Mutating a nanobody against a putative Peribacillus quinol monooxygenase

The starting design was a 125-residue nanobody (VHH), modelled against a putative quinol monooxygenase from Peribacillus. It lay across a helical stretch of the target and the adjoining loop and strand, using all three CDRs and part of its framework. All structures and binding effects here are computed estimates, and only experiments could confirm them.

Target sequence: MITMHGYMKINKDHRTEFLEKVKDVIAASRAETGNISYNLYENTQEQNHFVMLEEWQDEEAIEIHGKTEHFQNFLKLAQSFLLEAPVIKRIS

Starting nanobody: QVQLVESGGGSVQAGGSLRLSCAASGSNIRIYFGGWFRQAPGKEREGVAALIPLNGDTYYANSVKGRFTVSLDNAKNTVYLQMNSLKPEDTALYYCAALITDSDGRLTGSPLFYWGQGTQVTVSA

Predicted complex (target, then binder):
């Protein structure tokens, strides 16, 4: 099992659009065979600061996820929502 | 370790052009996503342009659409931003960001996103 954290700082003017679009990537990611969990959390002390907490079966599951249309489309769209590049950490 | 090095910034008069480069150094790596962000004085950082090399998809902020072009040289692992018809409002510190994979396209590193130090672009009226 591999745990990934994706930290995102969202432009407040695009919060509603972000929360709507992120539902699509969450649903599609959870439907991937190798996905164990895929959940979005917000920092209660810093509005619009989010983390995606992800659990994957193995390295191949993450490789497959990275090549999906829903992941690629989300990265492209996120350019309009983000204040900076996301911070993606693999947790061991 | 991967490093991103931006270059090509400088001063230009309105209507001019500049080309920014972002070279990813390291062995057995590929750029999976390349993006440009900018921060103007007194403003929050914003996304400018992005490229997904696998399928060639691009994104541009509305303020730069039609004037800026993002591209990638796979052989050099370098992302470019061609900036034409520059305006004083484009004055900012420009940052490159990239999602890096190994040569097989696997997301195995930590961190996976890398930032450059930034390159200054100044556009005079």
């Amino acid at each position: 099992m591999i745990t990934m954290h994706g930290y995102m700082k969202i432009n407040k003017d695009h919060r509603t659009e972000f929360l709507e679009k992120v539902k699509d990537v969450i649903a599609a990611s959870r439907a991937e065979t190798g996905n164990i969990s895929y959940n979005l959390y917000e920092n209660t002390q810093e509005q619009n600061h989010f983390v995606m907490l992800e659990e994957w079966q193995d390295e191949e599951a993450i490789e497959i996820h990275g090549k999906t249309e829903h992941f690629q489309n989300f990265l492209k769209l996120a350019q309009s929502f983000l204040l900076e590049a996301p911070v993606i950490k693999r947790i061991s | 370790q991967v490093q991103l090095v931006e270059s090509g910034g400088g001063s230009v008069q309105a209507g001019g052009s500049l080309r920014l480069s972002c070279a990813a150094s390291g062995s057995n790596i590929r750029i999976y996503f390349g993006g440009w962000f900018r921060q103007a004085p007194g403003k929050e950082r914003e996304g400018v342009a992005a490229l997904i090399p696998l399928n060639g998809d691009t994104y541009y902020a509305n303020s730069v659409k039609g004037r800026f072009t993002v591209s990638l040289d796979n052989a050099k692992n370098t992302v470019y931003l061609q900036m034409n018809s520059l305006k004083p409002e484009d004055t900012a510190l420009y940052y490159c960001a990239a999602l890096i994979t190994d040569s097989d396209g696997r997301l195995t590193g930590s961190p996976l996103f890398y930032w450059g130090q930034g390159t200054q672009v100044t556009v005079s009226a």

Numbering is sequential along each chain, without an antibody scheme. CDR1 and CDR2 mainly met the target's helical surface from Gly66 to Ser80, while the framework covered target Gln79 and the loop from Leu83 to Ala85. CDR3 reached target Ile62, Glu63, Phe71 and Ile88. Each mutant was built on the running best and compared with it.

The first mutation was Ala50→Ile in CDR2, where alanine rested against target Gln79. It was predicted to be damaging. No reliable pose emerged, but a branched side chain may be too bulky here, next to the hydrogen bond from the binder's Ala49 backbone to that glutamine.

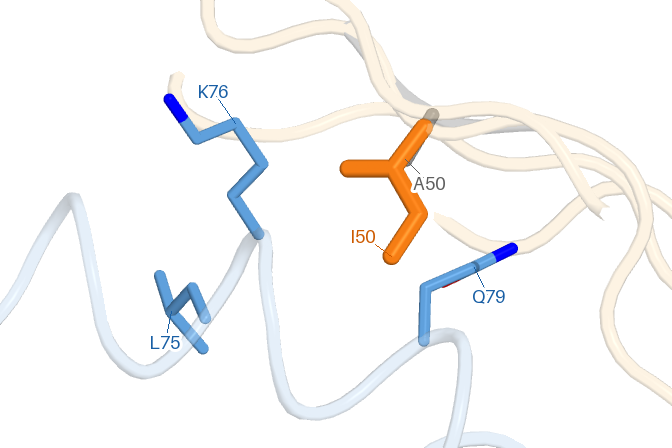
Ala50→Ile, laid onto the earlier pose near target Leu75, Lys76 and Gln79, with the old side chain gray, the new one orange and target residues blue. Each close-up shows one of several predicted models, with close polar atoms joined by dashes; some don't hold up in repeat predictions, and the text doesn't count them.

Pro111→Leu/Phe113→Met changed two CDR3 residues. The proline grazed target Ile88, and the phenylalanine lay against target Ala85, Pro86 and Ile88. Predicted binding was reduced, and the complex could not be modelled with confidence. Losing either the proline's rigidity or the aromatic ring's broad nonpolar face could account for this.

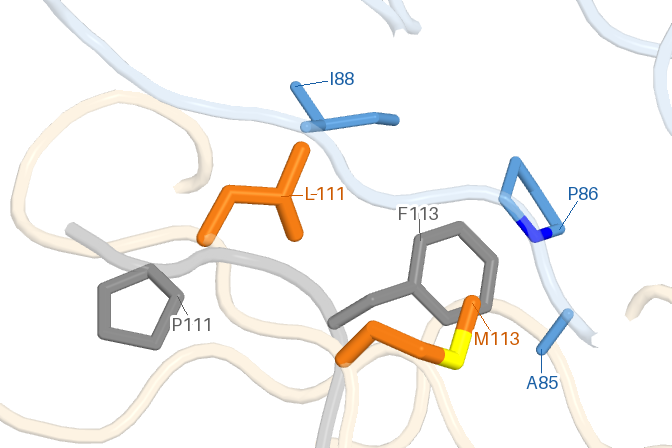
Pro111→Leu/Phe113→Met with target Ala85, Pro86 and Ile88.

Ile52→Leu altered a CDR2 side chain that touched target Gln72. The swap was predicted to be tolerated. Leucine also reached target Leu75 and Lys76, but the extra contact brought no clear benefit, suggesting that either aliphatic shape fitted.

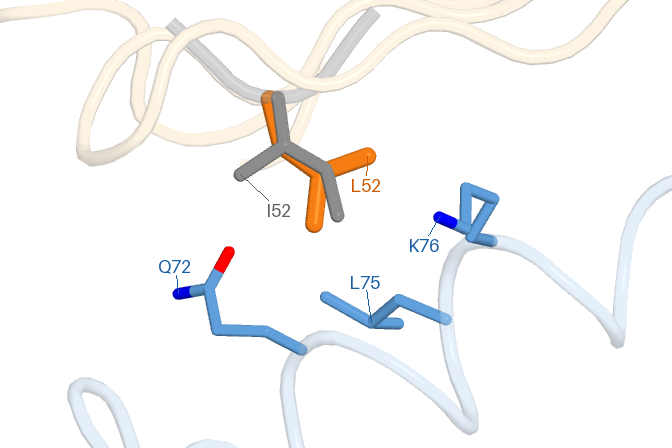
Ile52→Leu with target Gln72, Leu75 and Lys76.

Ile52→Lys/Arg106→Lys replaced that same isoleucine along with the CDR3 arginine that formed a salt bridge to target Glu63. Predicted binding was sharply reduced, with no dependable pose. Lys52 would put positive charge near target Lys76, and Lys106 might pair less well with the glutamate, so either could have been responsible.

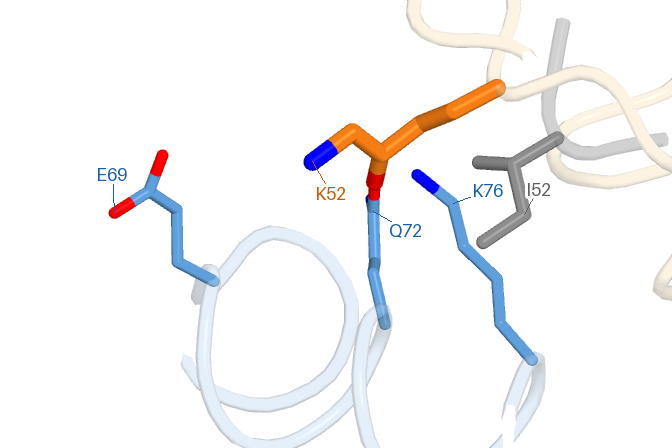
Ile52→Lys with target Glu69, Gln72 and Lys76.

In Leu54→Val/Thr108→Lys, the original CDR2 leucine leaned on target Gln72, and the CDR3 threonine brushed target Glu59 and Arg90. Predicted binding was essentially unchanged. Valine only skimmed Gln72 and lysine only skimmed Arg90, while binder Ser110 gained a hydrogen bond to the Arg90 backbone. Both old side chains seemed dispensable.

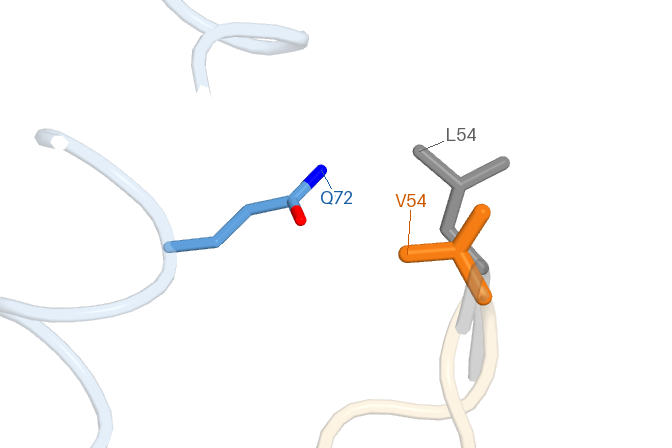
Leu54→Val with target Gln72.

Next came Tyr32→Ser/Tyr59→Gln/Thr108→Gln. In CDR1, Tyr32 touched target Gly66 and Phe71 and hydrogen-bonded to Gln72 and the Gly66 backbone. In CDR2, Tyr59 covered target Gln79 and Ser80, while Thr108 made only its glancing contacts. The combination was predicted to be tolerated. Ser32 hardly reached target Gln72, Gln59 met target Lys76, Gln108 had no lasting partner, and binder Asn55 lost its hydrogen bond to Gln72. The contacts do not explain why these losses cost so little.

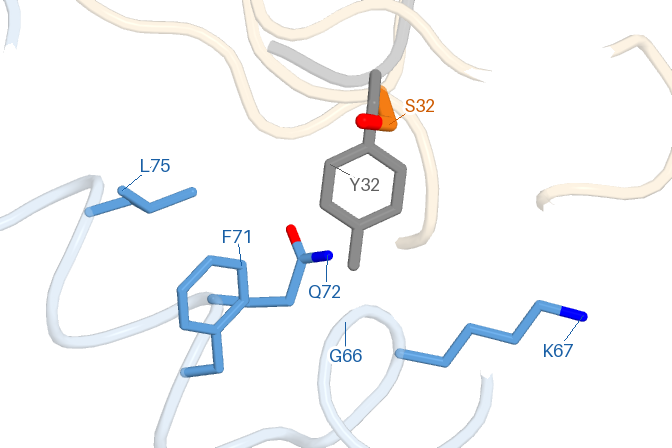
Tyr32→Ser with target Gly66, Lys67, Phe71, Gln72 and Leu75.

Tyr59→Ile/Arg106→Tyr/Phe113→Pro changed the residues facing target Gln79 and Ser80, Glu63, and the Ala85 to Ile88 patch, respectively. This was predicted to be damaging and gave no trustworthy pose. Tyr59 had already been replaced without obvious cost, so suspicion fell more on the removal of the salt bridge or the phenyl ring, though neither was tested alone.

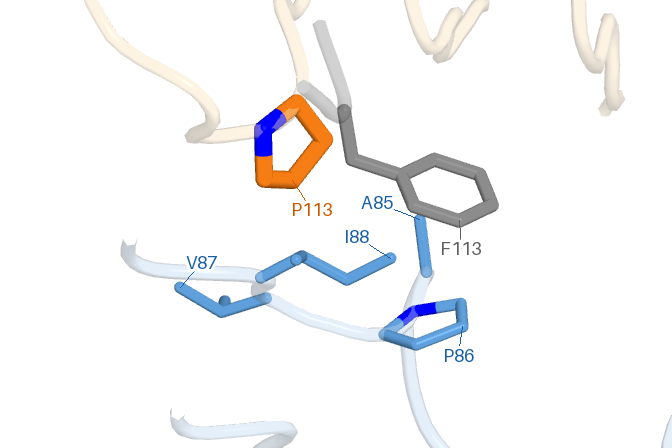
Phe113→Pro with target Ala85, Pro86, Val87 and Ile88.

Gly35→Met/Ile52→Leu/Leu54→Glu combined a CDR1 glycine that scarcely touched target Gln79 with the two CDR2 residues against target Gln72. Predicted binding was improved, and this became the running best. Met35 packed against target Gln79 and Ala85, Leu52 stayed on Gln72, and Glu54 hydrogen-bonded to Gln72 as the bond from binder Asn55 disappeared. Binder Ser110 also bonded to the target's Arg90 backbone. Since Ile52→Leu alone had been neutral, the gain plausibly came from methionine filling empty space, the glutamate's bond, or both.

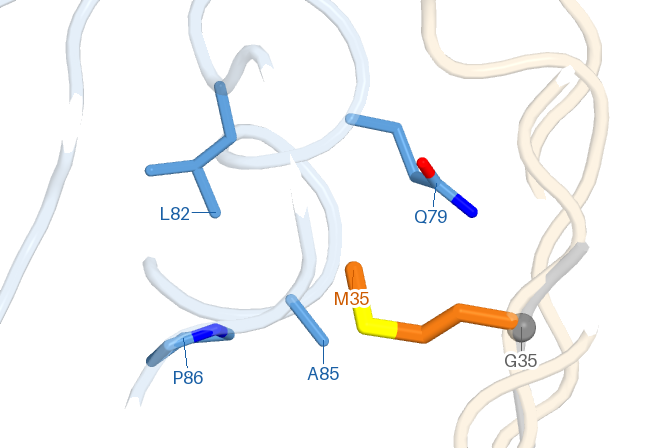
Gly35→Met with target Gln79, Leu82, Ala85 and Pro86.

Leu107→Glu changed a CDR3 residue that now lightly touched target Glu59, Ile62 and Arg90. The mutation was predicted to be damaging. Glutamate found no steady partner, and the hydrogen bonds from binder Tyr32 and Ser110 vanished. Repulsion from the acidic helix carrying target Glu59, Glu60 and Glu63 may have displaced the loop.

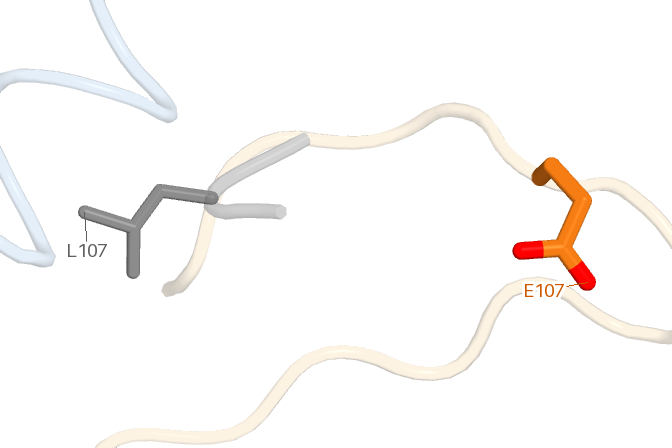
Leu107→Glu, with the old binder laid onto the new pose and no target residue close enough to draw.

Leu112→Arg replaced a CDR3 leucine that packed against target Ile88 and shared a backbone hydrogen bond with it. This was predicted to be strongly advantageous and was carried forward. Arginine itself made little contact with Ile88, and the backbone bond was lost, as was binder Ser110's bond to target Arg90. However, binder Tyr32 now touched target Lys67, and the backbones of binder Gly105 and Leu107 hydrogen-bonded to target Lys67 and Glu63, respectively. The benefit therefore seemed indirect, with CDR3 settling differently against the helix.

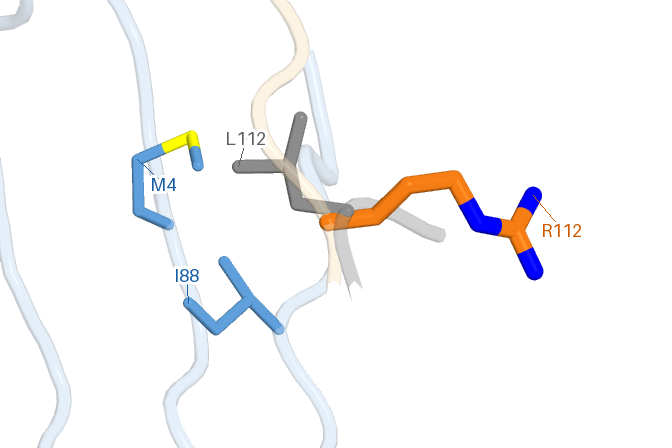
Leu112→Arg with target Met4 and Ile88.

Met35→Gly/Leu52→Ile/Arg112→Pro restored two starting residues and put proline in CDR3. Met35 had rested on target Gln79 and Ala85, Leu52 on Gln72, and Arg112 marginally on Ile88. Predicted binding was greatly reduced, and no convincing pose was found. Removing methionine may have reopened a gap, and proline may have blocked the new loop shape. The conservative swap at 52 was a less likely cause.

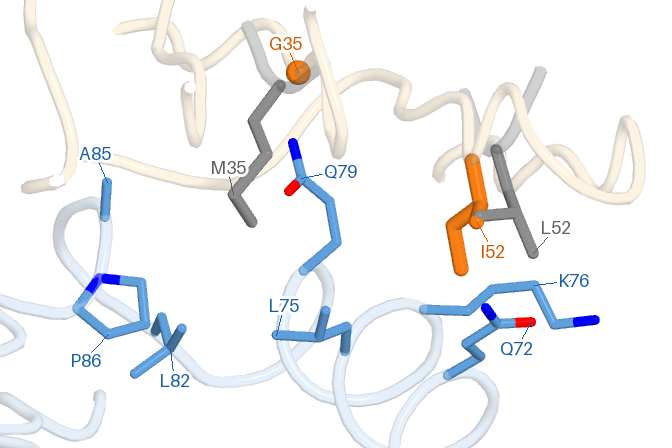
Met35→Gly/Leu52→Ile with target Gln72, Leu75, Lys76, Gln79, Leu82, Ala85 and Pro86.

Tyr32→Ile/Gly105→Ile/Ser110→Ile placed isoleucine at three contact points. Tyr32 had bonded to target Gly66 and Gln72, the Gly105 backbone had bonded to target Lys67, and Ser110 had sat against target Arg90. The set was predicted to be severely damaging. Ile110 reached target Met4, Ile62 and Arg90, but Ile32 and Ile105 held no steady contacts, and binder Gly109 lost a backbone hydrogen bond to Arg90. Added grease apparently could not replace the polar contacts, although the blame could not be assigned to one position.

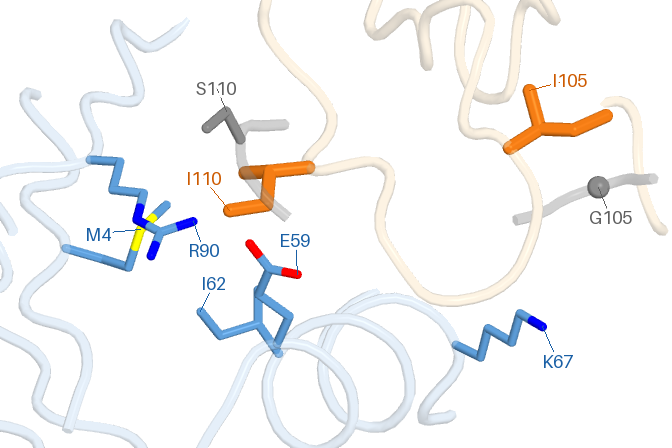
Gly105→Ile/Ser110→Ile with target Met4, Glu59, Ile62, Lys67 and Arg90.

Pro53→Arg/Asp104→Ser involved a CDR2 and a CDR3 residue, neither in regular contact with the target. Predicted binding was about the same. Both replacements stayed clear of the interface, which probably explained the indifference, though binder Leu99 regained a contact with target Phe71.

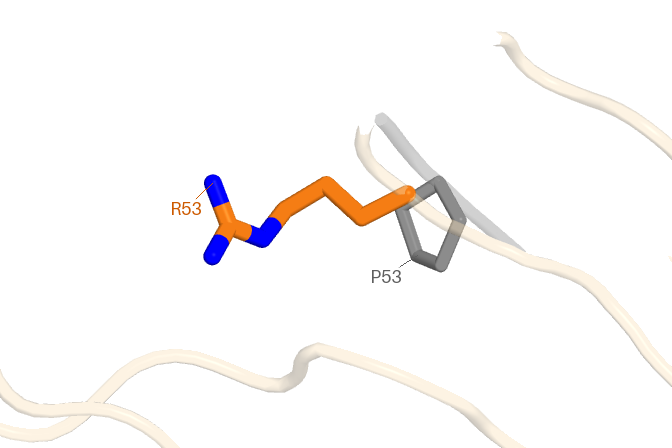
Pro53→Arg, with no target residue close enough to draw.

Asp104→Ser/Thr108→Gly paired the same noncontacting aspartate with the threonine, which by now grazed target Glu63. The pair was predicted to be advantageous and became the running best. The Gly108 backbone hydrogen-bonded to Glu63, and binder Leu99 again met target Phe71, while binder Glu54 lost its bond to target Gln72. Ser104 remained out of contact and had already appeared in a neutral mutant. Glycine letting the backbone approach the helix was thus the likelier explanation, though it was not tested separately.

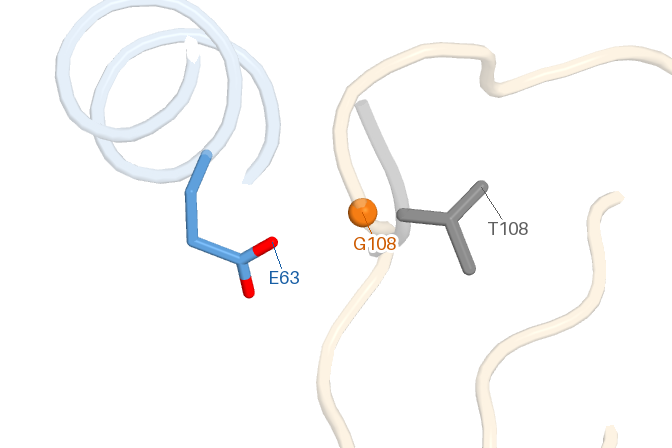
Thr108→Gly with target Glu63.

Pro111→Gln changed a proline that now nestled against target Met4 and Ile62. Predicted binding was reduced. Glutamine only brushed target Ile62 and Ile88, binder Gly109 and Ser110 let go of target Arg90, and binder Leu99 left target Phe71. Proline probably both suited this nonpolar patch and braced the loop, consistent with the earlier setback involving leucine here.

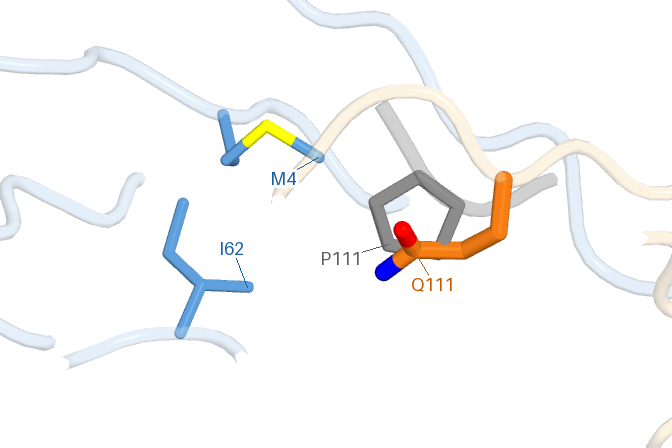
Pro111→Gln with target Met4 and Ile62.

Asp57→Glu lengthened the CDR2 side chain that formed a salt bridge with target Lys76. It was predicted to be tolerated, and the running best stayed as it was. Glutamate kept the bridge, presumably because the flexible lysine could accommodate either length.

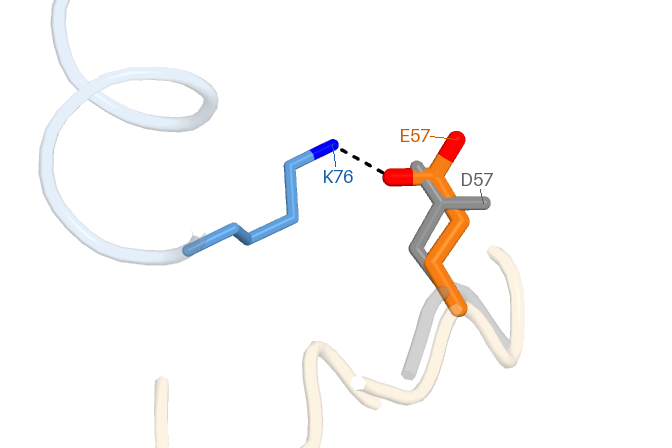
Asp57→Glu with target Lys76.

The best design overall carried Gly35→Met/Ile52→Leu/Leu54→Glu/Asp104→Ser/Thr108→Gly/Leu112→Arg. Its interface was modelled with confidence, and its predicted binding was greatly improved over the start.

Final nanobody: QVQLVESGGGSVQAGGSLRLSCAASGSNIRIYFGMWFRQAPGKEREGVAALLPENGDTYYANSVKGRFTVSLDNAKNTVYLQMNSLKPEDTALYYCAALITDSSGRLGGSPRFYWGQGTQVTVSA

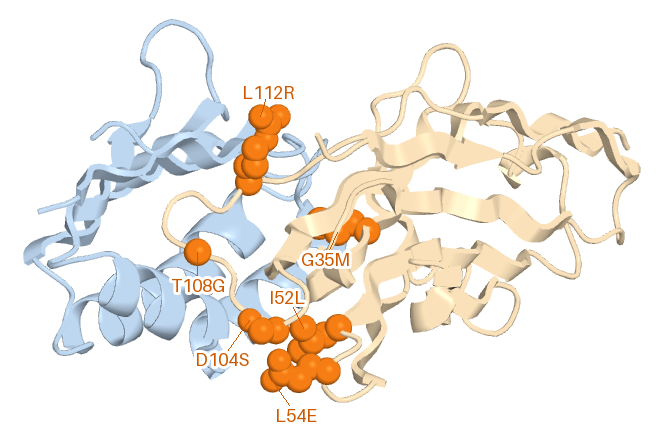
The final complex, with the target pale blue, the binder pale orange and the side chains that differ from the start as orange spheres.

Against this target, the predictions favored a CDR3 whose backbone could hydrogen-bond to target Glu63, Lys67 and Arg90. That went with binder glycines at 105, 108 and 109, proline at 111 against target Met4 and Ile62, and arginine at 112, which seemed to act through loop shape. Around target Gln79 and Ala85, they favored a small binder residue at 50 and methionine at 35, with Phe113 covering the nonpolar patch out to target Ile88. An aliphatic residue at binder position 52 suited target Gln72, and either acid at 57 suited target Lys76. In the final model, binder Arg106 paired with target Glu60, while framework Phe37, Arg45 and Trp115 held the loop around target Glu84.

The predictions argued against extra bulk at binder position 50, negative charge at 107 and glutamine at 111. Less certainly, since these came in combinations, they disfavored lysine at 52, proline at 112, isoleucine at 32, 105 and 110, and replacing Arg106 or Phe113.